# Changing a minibinder against a bacterial oxidoreductase

A methionine on one of the target's helices stood out at this site, with both the strands and the helix of the starting binder leaning on it. The target was a bacterial SDR family NAD(P)-dependent oxidoreductase, and the binder had 65 residues. Every structure and outcome here reflects a computer prediction, not a laboratory measurement.

Target sequence: MSFEGKVVAITGGGSGMGRAVAAAFLESGARVVLNGRREPVLAETARELDPSGKRVRVVSGDIGRSETAKRLVAAAVSAFGGLDTLVNAAGIFAPKAFVDHVEADLDAYLGTILKGCRCQRESARG

Starting binder: DSEEEFEENGIRIRVFEEGGLVFIIFIFRTKDGTPKPIEVYHPKDNAPELIKLIPEAILKWIEEQ

The predicted pose of the binder on its target:
Amino acid sequence: MSFEGKVVAITGGGSGMGRAVAAAFLESGARVVLNGRREPVLAETARELDPSGKRVRVVSGDIGRSETAKRLVAAAVSAFGGLDTLVNAAGIFAPKAFVDHVEADLDAYLGTILKGCRCQRESARG
Amino acid sequence: DSEEEFEENGIRIRVFEEGGLVFIIFIFRTKDGTPKPIEVYHPKDNAPELIKLIPEAILKWIEEQ
């Protein structure tokens, strides 16, 4: 399977479009962390996509906030051992804001993916 | 400049390479004509599989709307 053993985080994952993308990754062998603003919607989506409960996790919150972005990364690492792919299906083009929130706190598991986005909003670590 | 742009099945795809990652933007339209972006950050390995998988999922979802 094309994404066997890969871990994918998806923002907007409780929406119709984000859900469809999540389903495709799961069918391809991936494990998925879903993000969206409403936990009940995410939980329902996760149950529908993954009745076994072994391949999908959820993280609720506004992905534009650093706290939510950090929790998303932490969930992927703690549940599935890393994060390979980030999909933003939550709206318009906002990659700089998301990357700024997570890149400043990157660790070895996520360093290559998130550092490659080149966003440094605040230089809080430097 | 490492930006490429092409179209597959009505979905515009822009590909940027930066820092060992591929940044891919998929732009498609829902049935009401509204453009929707999906932005992906992915390692260079498996990037061709990603370019295949996401458009197929989007097109299936559009057909079911």

That methionine was the target's M17. Nearby, the binder's fourth strand paired with the target's strand through backbone hydrogen bonds, E39 to target N88 and Y41 to target L86. The binder's helix covered the target's F3, A24 and F25. Each step below altered the running best, initially this starting design.

## Step 1: V to Q at position 40

With Q in place, the target was predicted to be engaged far worse than by the running best. The binder's V40, on the pairing strand, had rested against target V87, and the variant had no reliable placement. A longer, polar side chain probably suited this greasy spot poorly.

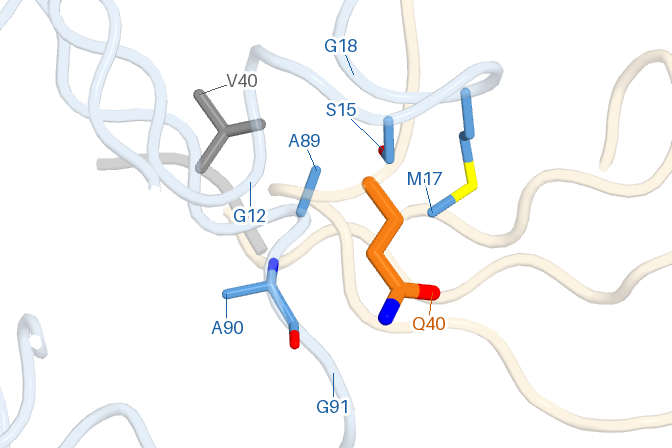
V to Q at position 40, overlaid on the earlier pose near target M17 and A89, with the old side chain gray, the new one orange and target residues blue. Throughout, dashed lines are the polar contacts of just the one model drawn; the discussion ignores those that don't recur across predictions.

## Step 2: E to D at position 49

This variant was a looser predicted binder. On the binder's helix, E49 had touched target S2 and F3, whereas D49 reached only F3, and the binder shifted. Since the charge was unchanged, lost reach was the likelier cause.

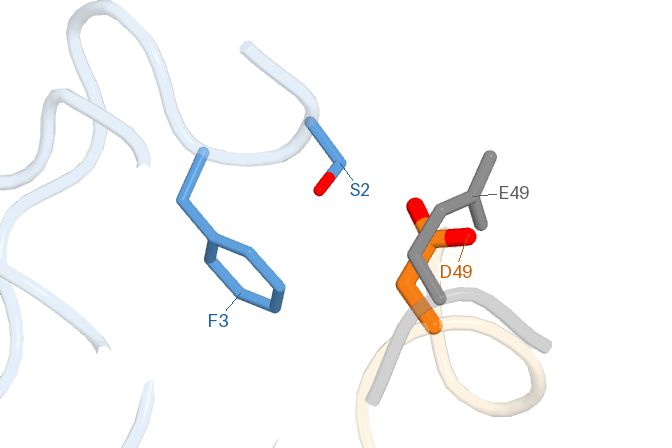
E to D at position 49, beside target S2 and F3.

## Step 3: F to E at position 16, W to F at position 61

The computed verdict was stabilizing for binding, and the pair became the running best. On the binder's helix, F61 kept tryptophan's contacts with target G16 and M17 but gave up target A20 and a hydrogen bond to the G16 backbone. Binder A57 now met target V21. Position 16, on the second strand, had no lasting target contact either way. The smaller ring may have let the helix settle, but neither change was tested alone.

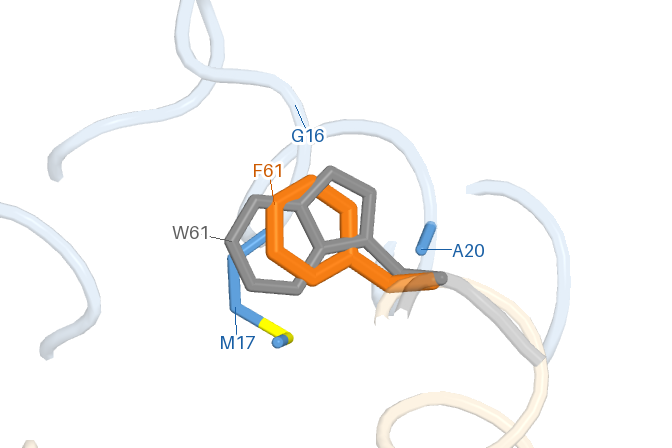
W to F at position 61 near target G16, M17 and A20, with the old binder overlaid on the new pose.

## Step 4: I to L at position 27, F to R at position 28

The prediction was that these changes greatly weakened binding. Both lay on the binder's third strand, where position 27 stayed clear of the target. R28 still touched target M17, but the binder moved. A charged group may have been a poor neighbour for methionine, although L27 could have contributed.

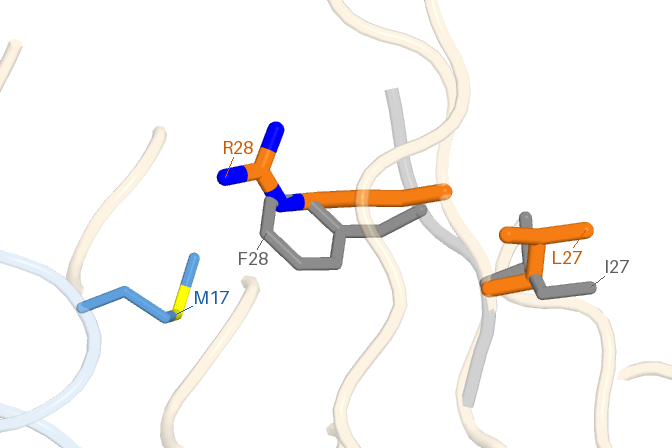
Changes at positions 27 and 28 near target M17, with the old binder overlaid on the new pose.

## Step 5: E to R at position 49, A to H at position 57

For this variant, predicted binding deteriorated sharply. Binder R49 kept target F3 and exchanged S2 for M1, while H57 met target A24 instead of V21. Histidine's bulk may have displaced the helix, but the charge reversal at 49 was also a suspect.

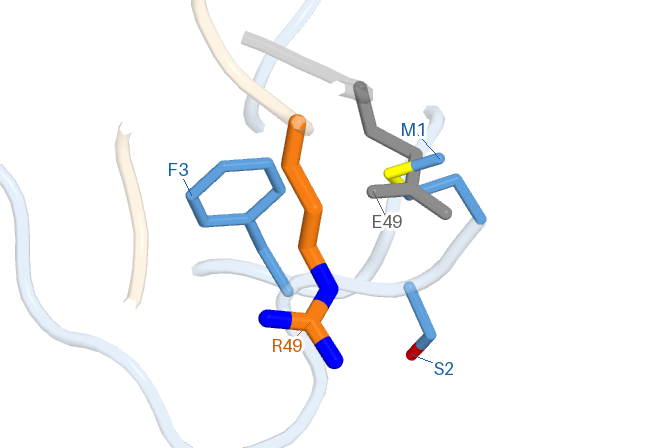
E to R at position 49, beside target M1, S2 and F3.

## Step 6: I to F at position 54, F to V at position 61

In the prediction, this pair seemed to hurt binding badly. Binder I54 had lain against target F25, and F61 against target G16 and M17. The variant could not be placed with confidence. Crowding at 54, lost coverage at 61 and the poor fit of valine to helices were all plausible reasons.

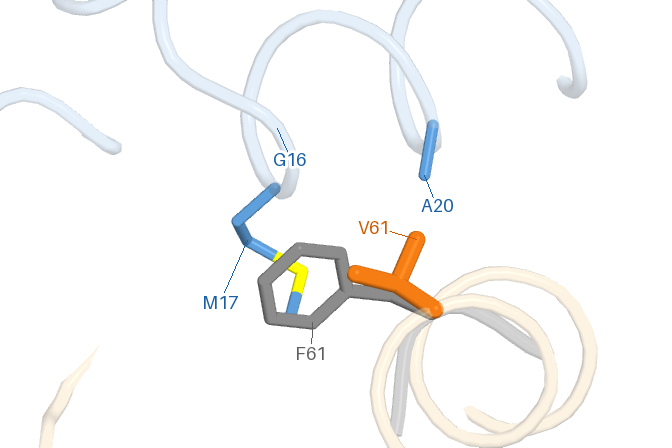
F to V at position 61, overlaid on the earlier pose near target G16, M17 and A20.

## Step 7: F to V at position 28, E to F at position 49

With these changes, the modelled target was engaged about as well as before, so the running best stayed. Binder V28 still reached target M17, and F49 added target S28 to S2 and F3, while binder L53 lost target F3. Evidently neither a ring at 28 nor an acid at 49 was essential in this combination.

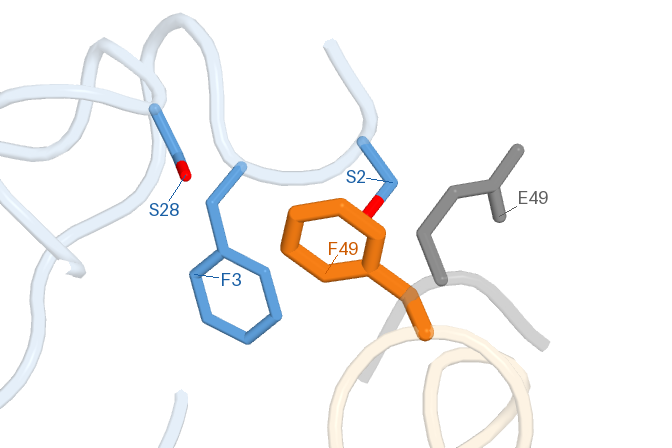
E to F at position 49, beside target S2, F3 and S28.

## Step 8: L to I at position 53

The result was about as tight a predicted binder as the running best, and was not kept. Like leucine, this helix residue touched target F3, A24 and F25. Matching size and hydrophobicity apparently mattered more than branching.

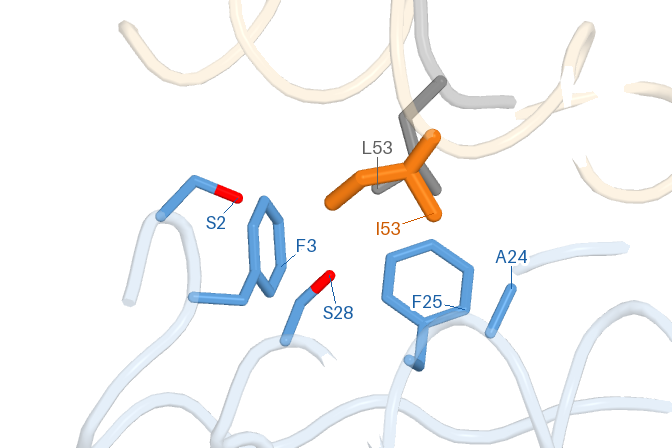
L to I at position 53, among target F3, A24 and F25.

## Step 9: L to F at position 53

The modelled effect on binding was strongly destabilizing. The binder's new ring kept leucine's partners and added target M1 and S28, but the pose changed. New contacts formed elsewhere, while binder E49 lost target S2 and binder A57 lost target V21. The ring was probably too large, so extra contacts did not mean a better fit.

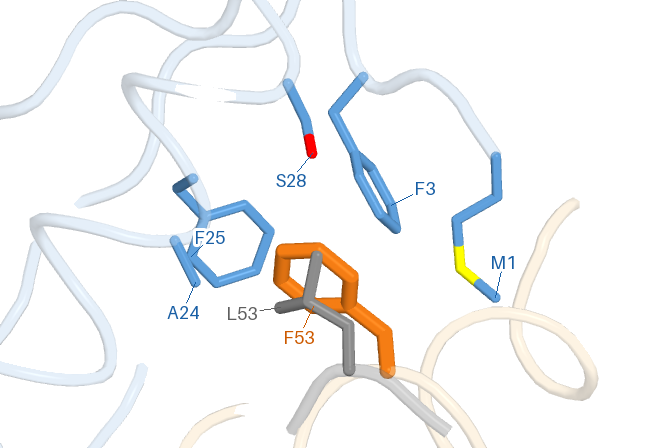
L to F at position 53, among target M1, F3, A24, F25 and S28.

## Step 10: L to Y at position 50

The best computed guess was that binding stayed about the same, and the change was not carried forward. Binder Y50 retained target F3 and F25 and reached T85, with some repositioning. This helix position seemed to have room for a ring.

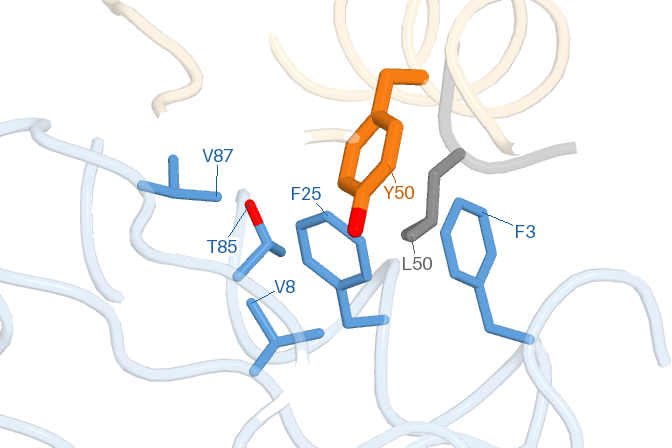
L to Y at position 50, beside target F3, F25 and T85.

## Step 11: I to Y at positions 27 and 38

For this variant, expected binding fell steeply. Binder I38, on the pairing strand, had pressed against target M17, whereas I27 had no persistent target contact. No dependable pose emerged. Either tyrosine might have crowded the interface or the binder's own fold.

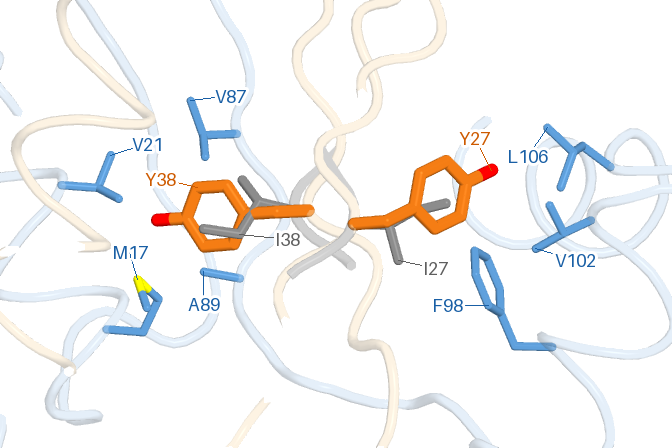
I to Y at positions 27 and 38, overlaid on the earlier pose near target M17, V21 and F98.

## Step 12: R to S at position 14, N to D at position 46

This pair seemed to matter little for predicted binding and was set aside. In a binder loop, D46 traded asparagine's F3 contact and S2 backbone hydrogen bond on the target for a salt bridge with target K6. Binder E49 gained a hydrogen bond to target S2, perhaps compensating. Position 14, on the second strand, remained uninvolved.

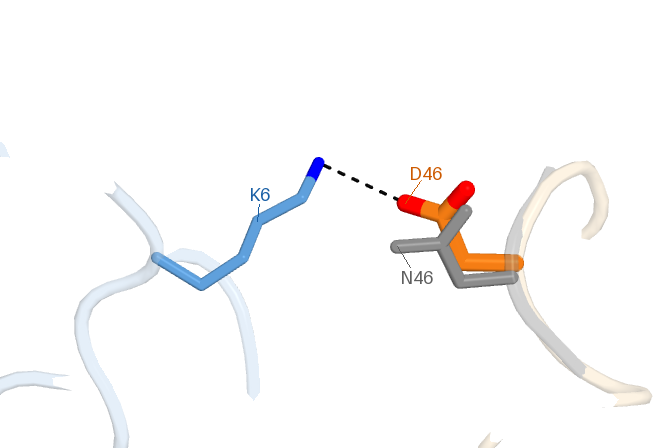
N to D at position 46 near target K6, with the old binder overlaid on the new pose.

## Step 13: L to E at position 50

With E in place, predicted engagement was far worse. Binder L50 had nestled against target F3 and F25, and the variant found no convincing pose. Since leucine and tyrosine both served here, burying a charge beside those rings was the likely cost.

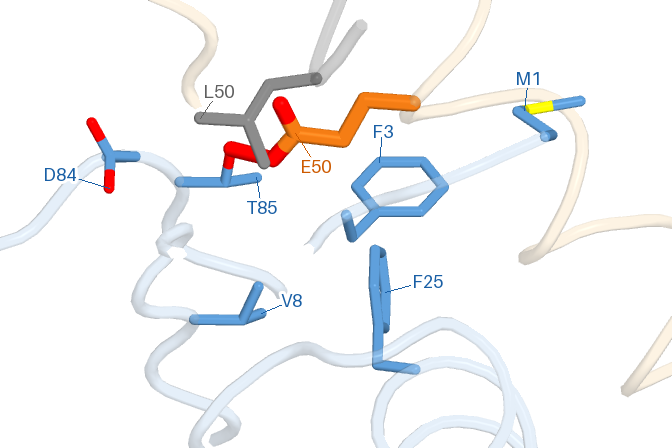
L to E at position 50, near target F3 and F25.

## Step 14: I to Y at position 25, V to A at position 40

These changes gave a looser predicted binder. Binder A40 only grazed target L86 and V87, where valine had sat firmly against V87. Y25, on the third strand, brushed target L110, which isoleucine had not. Alanine may have left a gap, though its effect was not isolated.

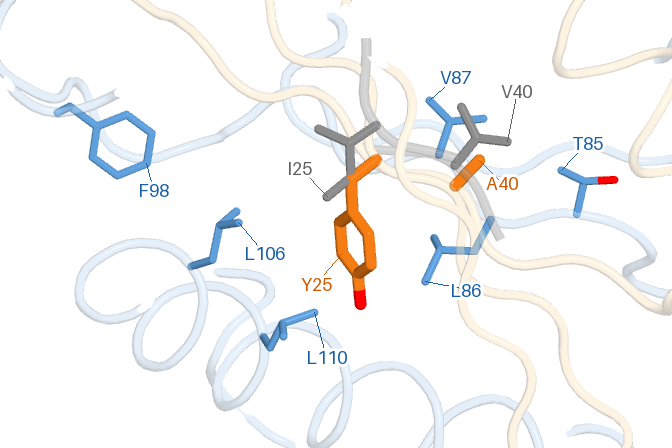
Changes at positions 25 and 40, near target L86, V87 and L110.

## Step 15: I to L at position 27, I to V at position 54

The computed verdict was destabilizing. Binder V54 still touched target F25 and L27 stayed out of contact, but the pose shifted. Shorter reach at 54 or altered packing at 27 could have been responsible, and the contacts did not distinguish them.

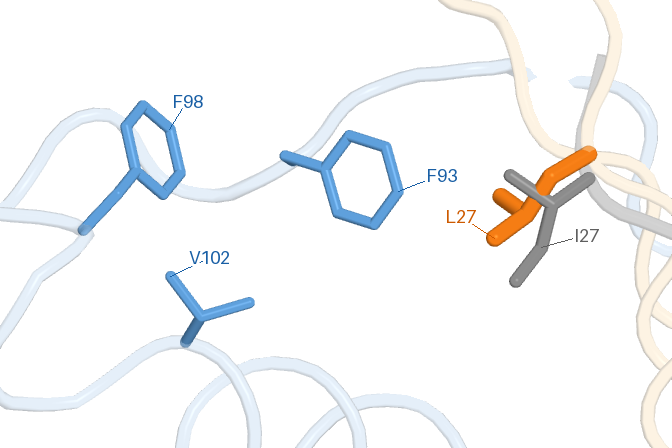
I to L at position 27, with target F93, F98 and V102.

## Step 16: I to R at position 25

The prediction was that this strengthened binding, and it became the running best. The binder shifted, yet neither side chain at this third-strand position held a steady target contact. The contacts left the gain unexplained.

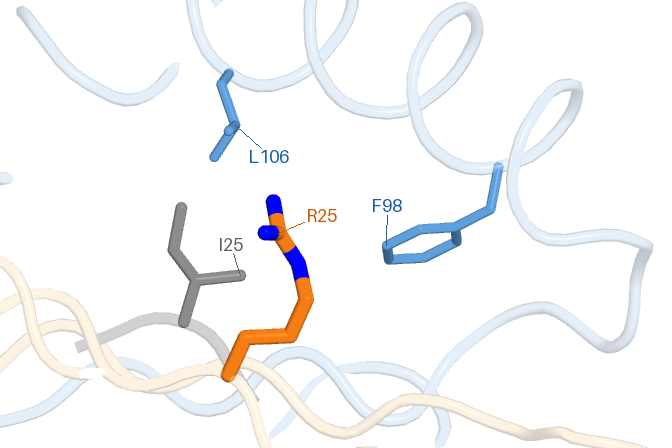
I to R at position 25, with target F98 and L106.

## Step 17: P to R at position 43

For this variant, predicted binding persisted about unchanged, and proline was retained. At the end of the pairing strand, binder P43 had skimmed target D84 and T85. R43 formed a backbone hydrogen bond with target D84 and touched target I113. Binder A57 lost target V21, possibly offsetting those gains.

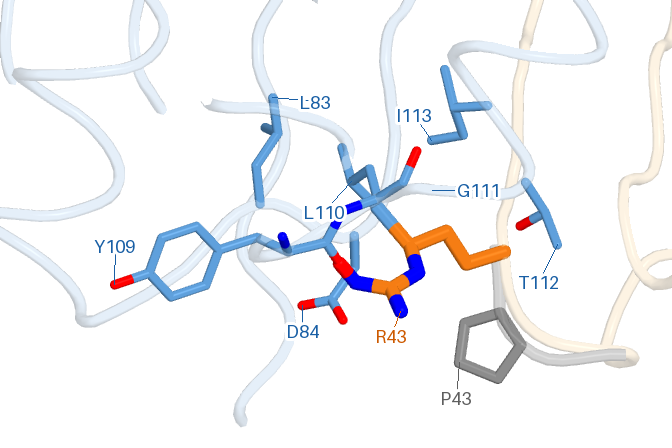
P to R at position 43, near target D84 and I113.

## Step 18: K to R at position 36, Y to H at position 41

In the model, this pair seemed to hurt binding severely. On the binder's pairing strand, R36 lost lysine's contact with target I92. H41 kept the backbone hydrogen bond to target L86 but no longer packed against it. Either loss could have mattered, and that backbone bond evidently was not enough.

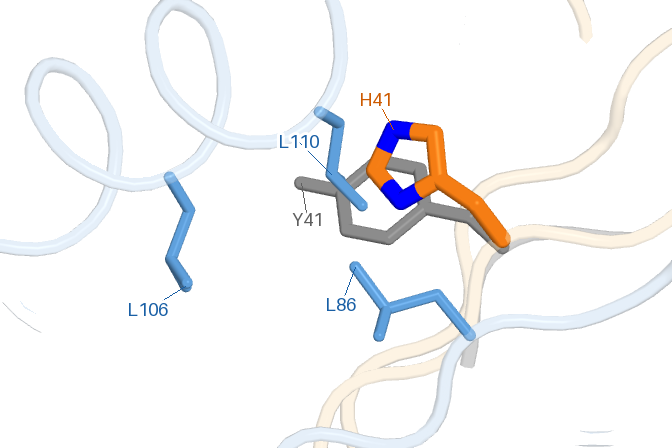
Y to H at position 41, near target L86, L106 and L110.

## Step 19: A to I at position 57

With I in place, the target was predicted to be engaged far worse. Binder A57 had sat against target V21, whereas I57 only skimmed V21 and A24. Despite new contacts elsewhere, the binder's L53, I54 and I58 lost target A24, F25 and M17, respectively. As histidine may have done earlier, the larger side chain probably propped the helix away.

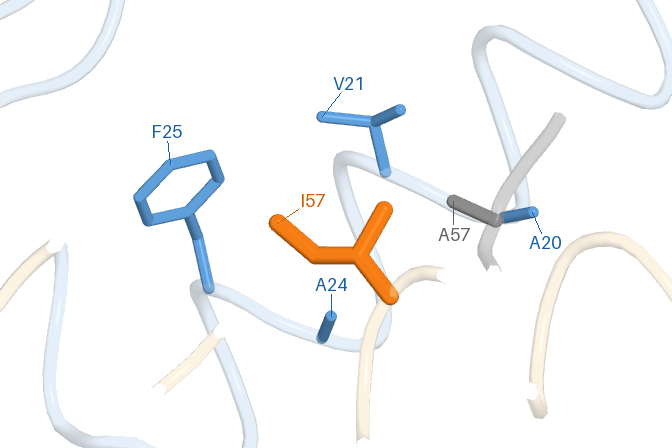
A to I at position 57, near target A20, V21, A24 and F25.

## What this target wants from a binder

The overall best came from step 16 and carried F to E at position 16, I to R at position 25 and W to F at position 61. Its interface was modelled with confidence, and it was predicted to bind far better than the start.

Final binder: DSEEEFEENGIRIRVEEEGGLVFIRFIFRTKDGTPKPIEVYHPKDNAPELIKLIPEAILKFIEEQ

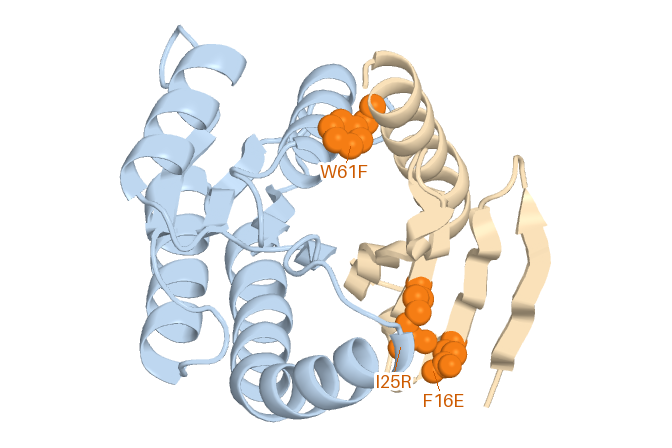
The final complex, with the target pale blue, the binder pale orange and changed side chains as orange spheres.

The predictions favored a binder strand paired with target L86 and N88 through Y41 and E39, with a compact hydrophobic V40 against target V87. Around target M17 they favored nonpolar side chains, namely the binder's F28, I38, I58 and F61. Binder R25 was also favored, for no visible reason.

Along the binder's helix, the target's F3, A24 and F25 patch was best served by leucine or tyrosine at 50, leucine or isoleucine at 53, and isoleucine at 54. Position 49 seemed to need reach, and 57 a small alanine against target V21. The clearest things the predictions advised avoiding were glutamine at 40, shortening to aspartate at 49, an acid at 50, a ring at 53 and bulk at 57.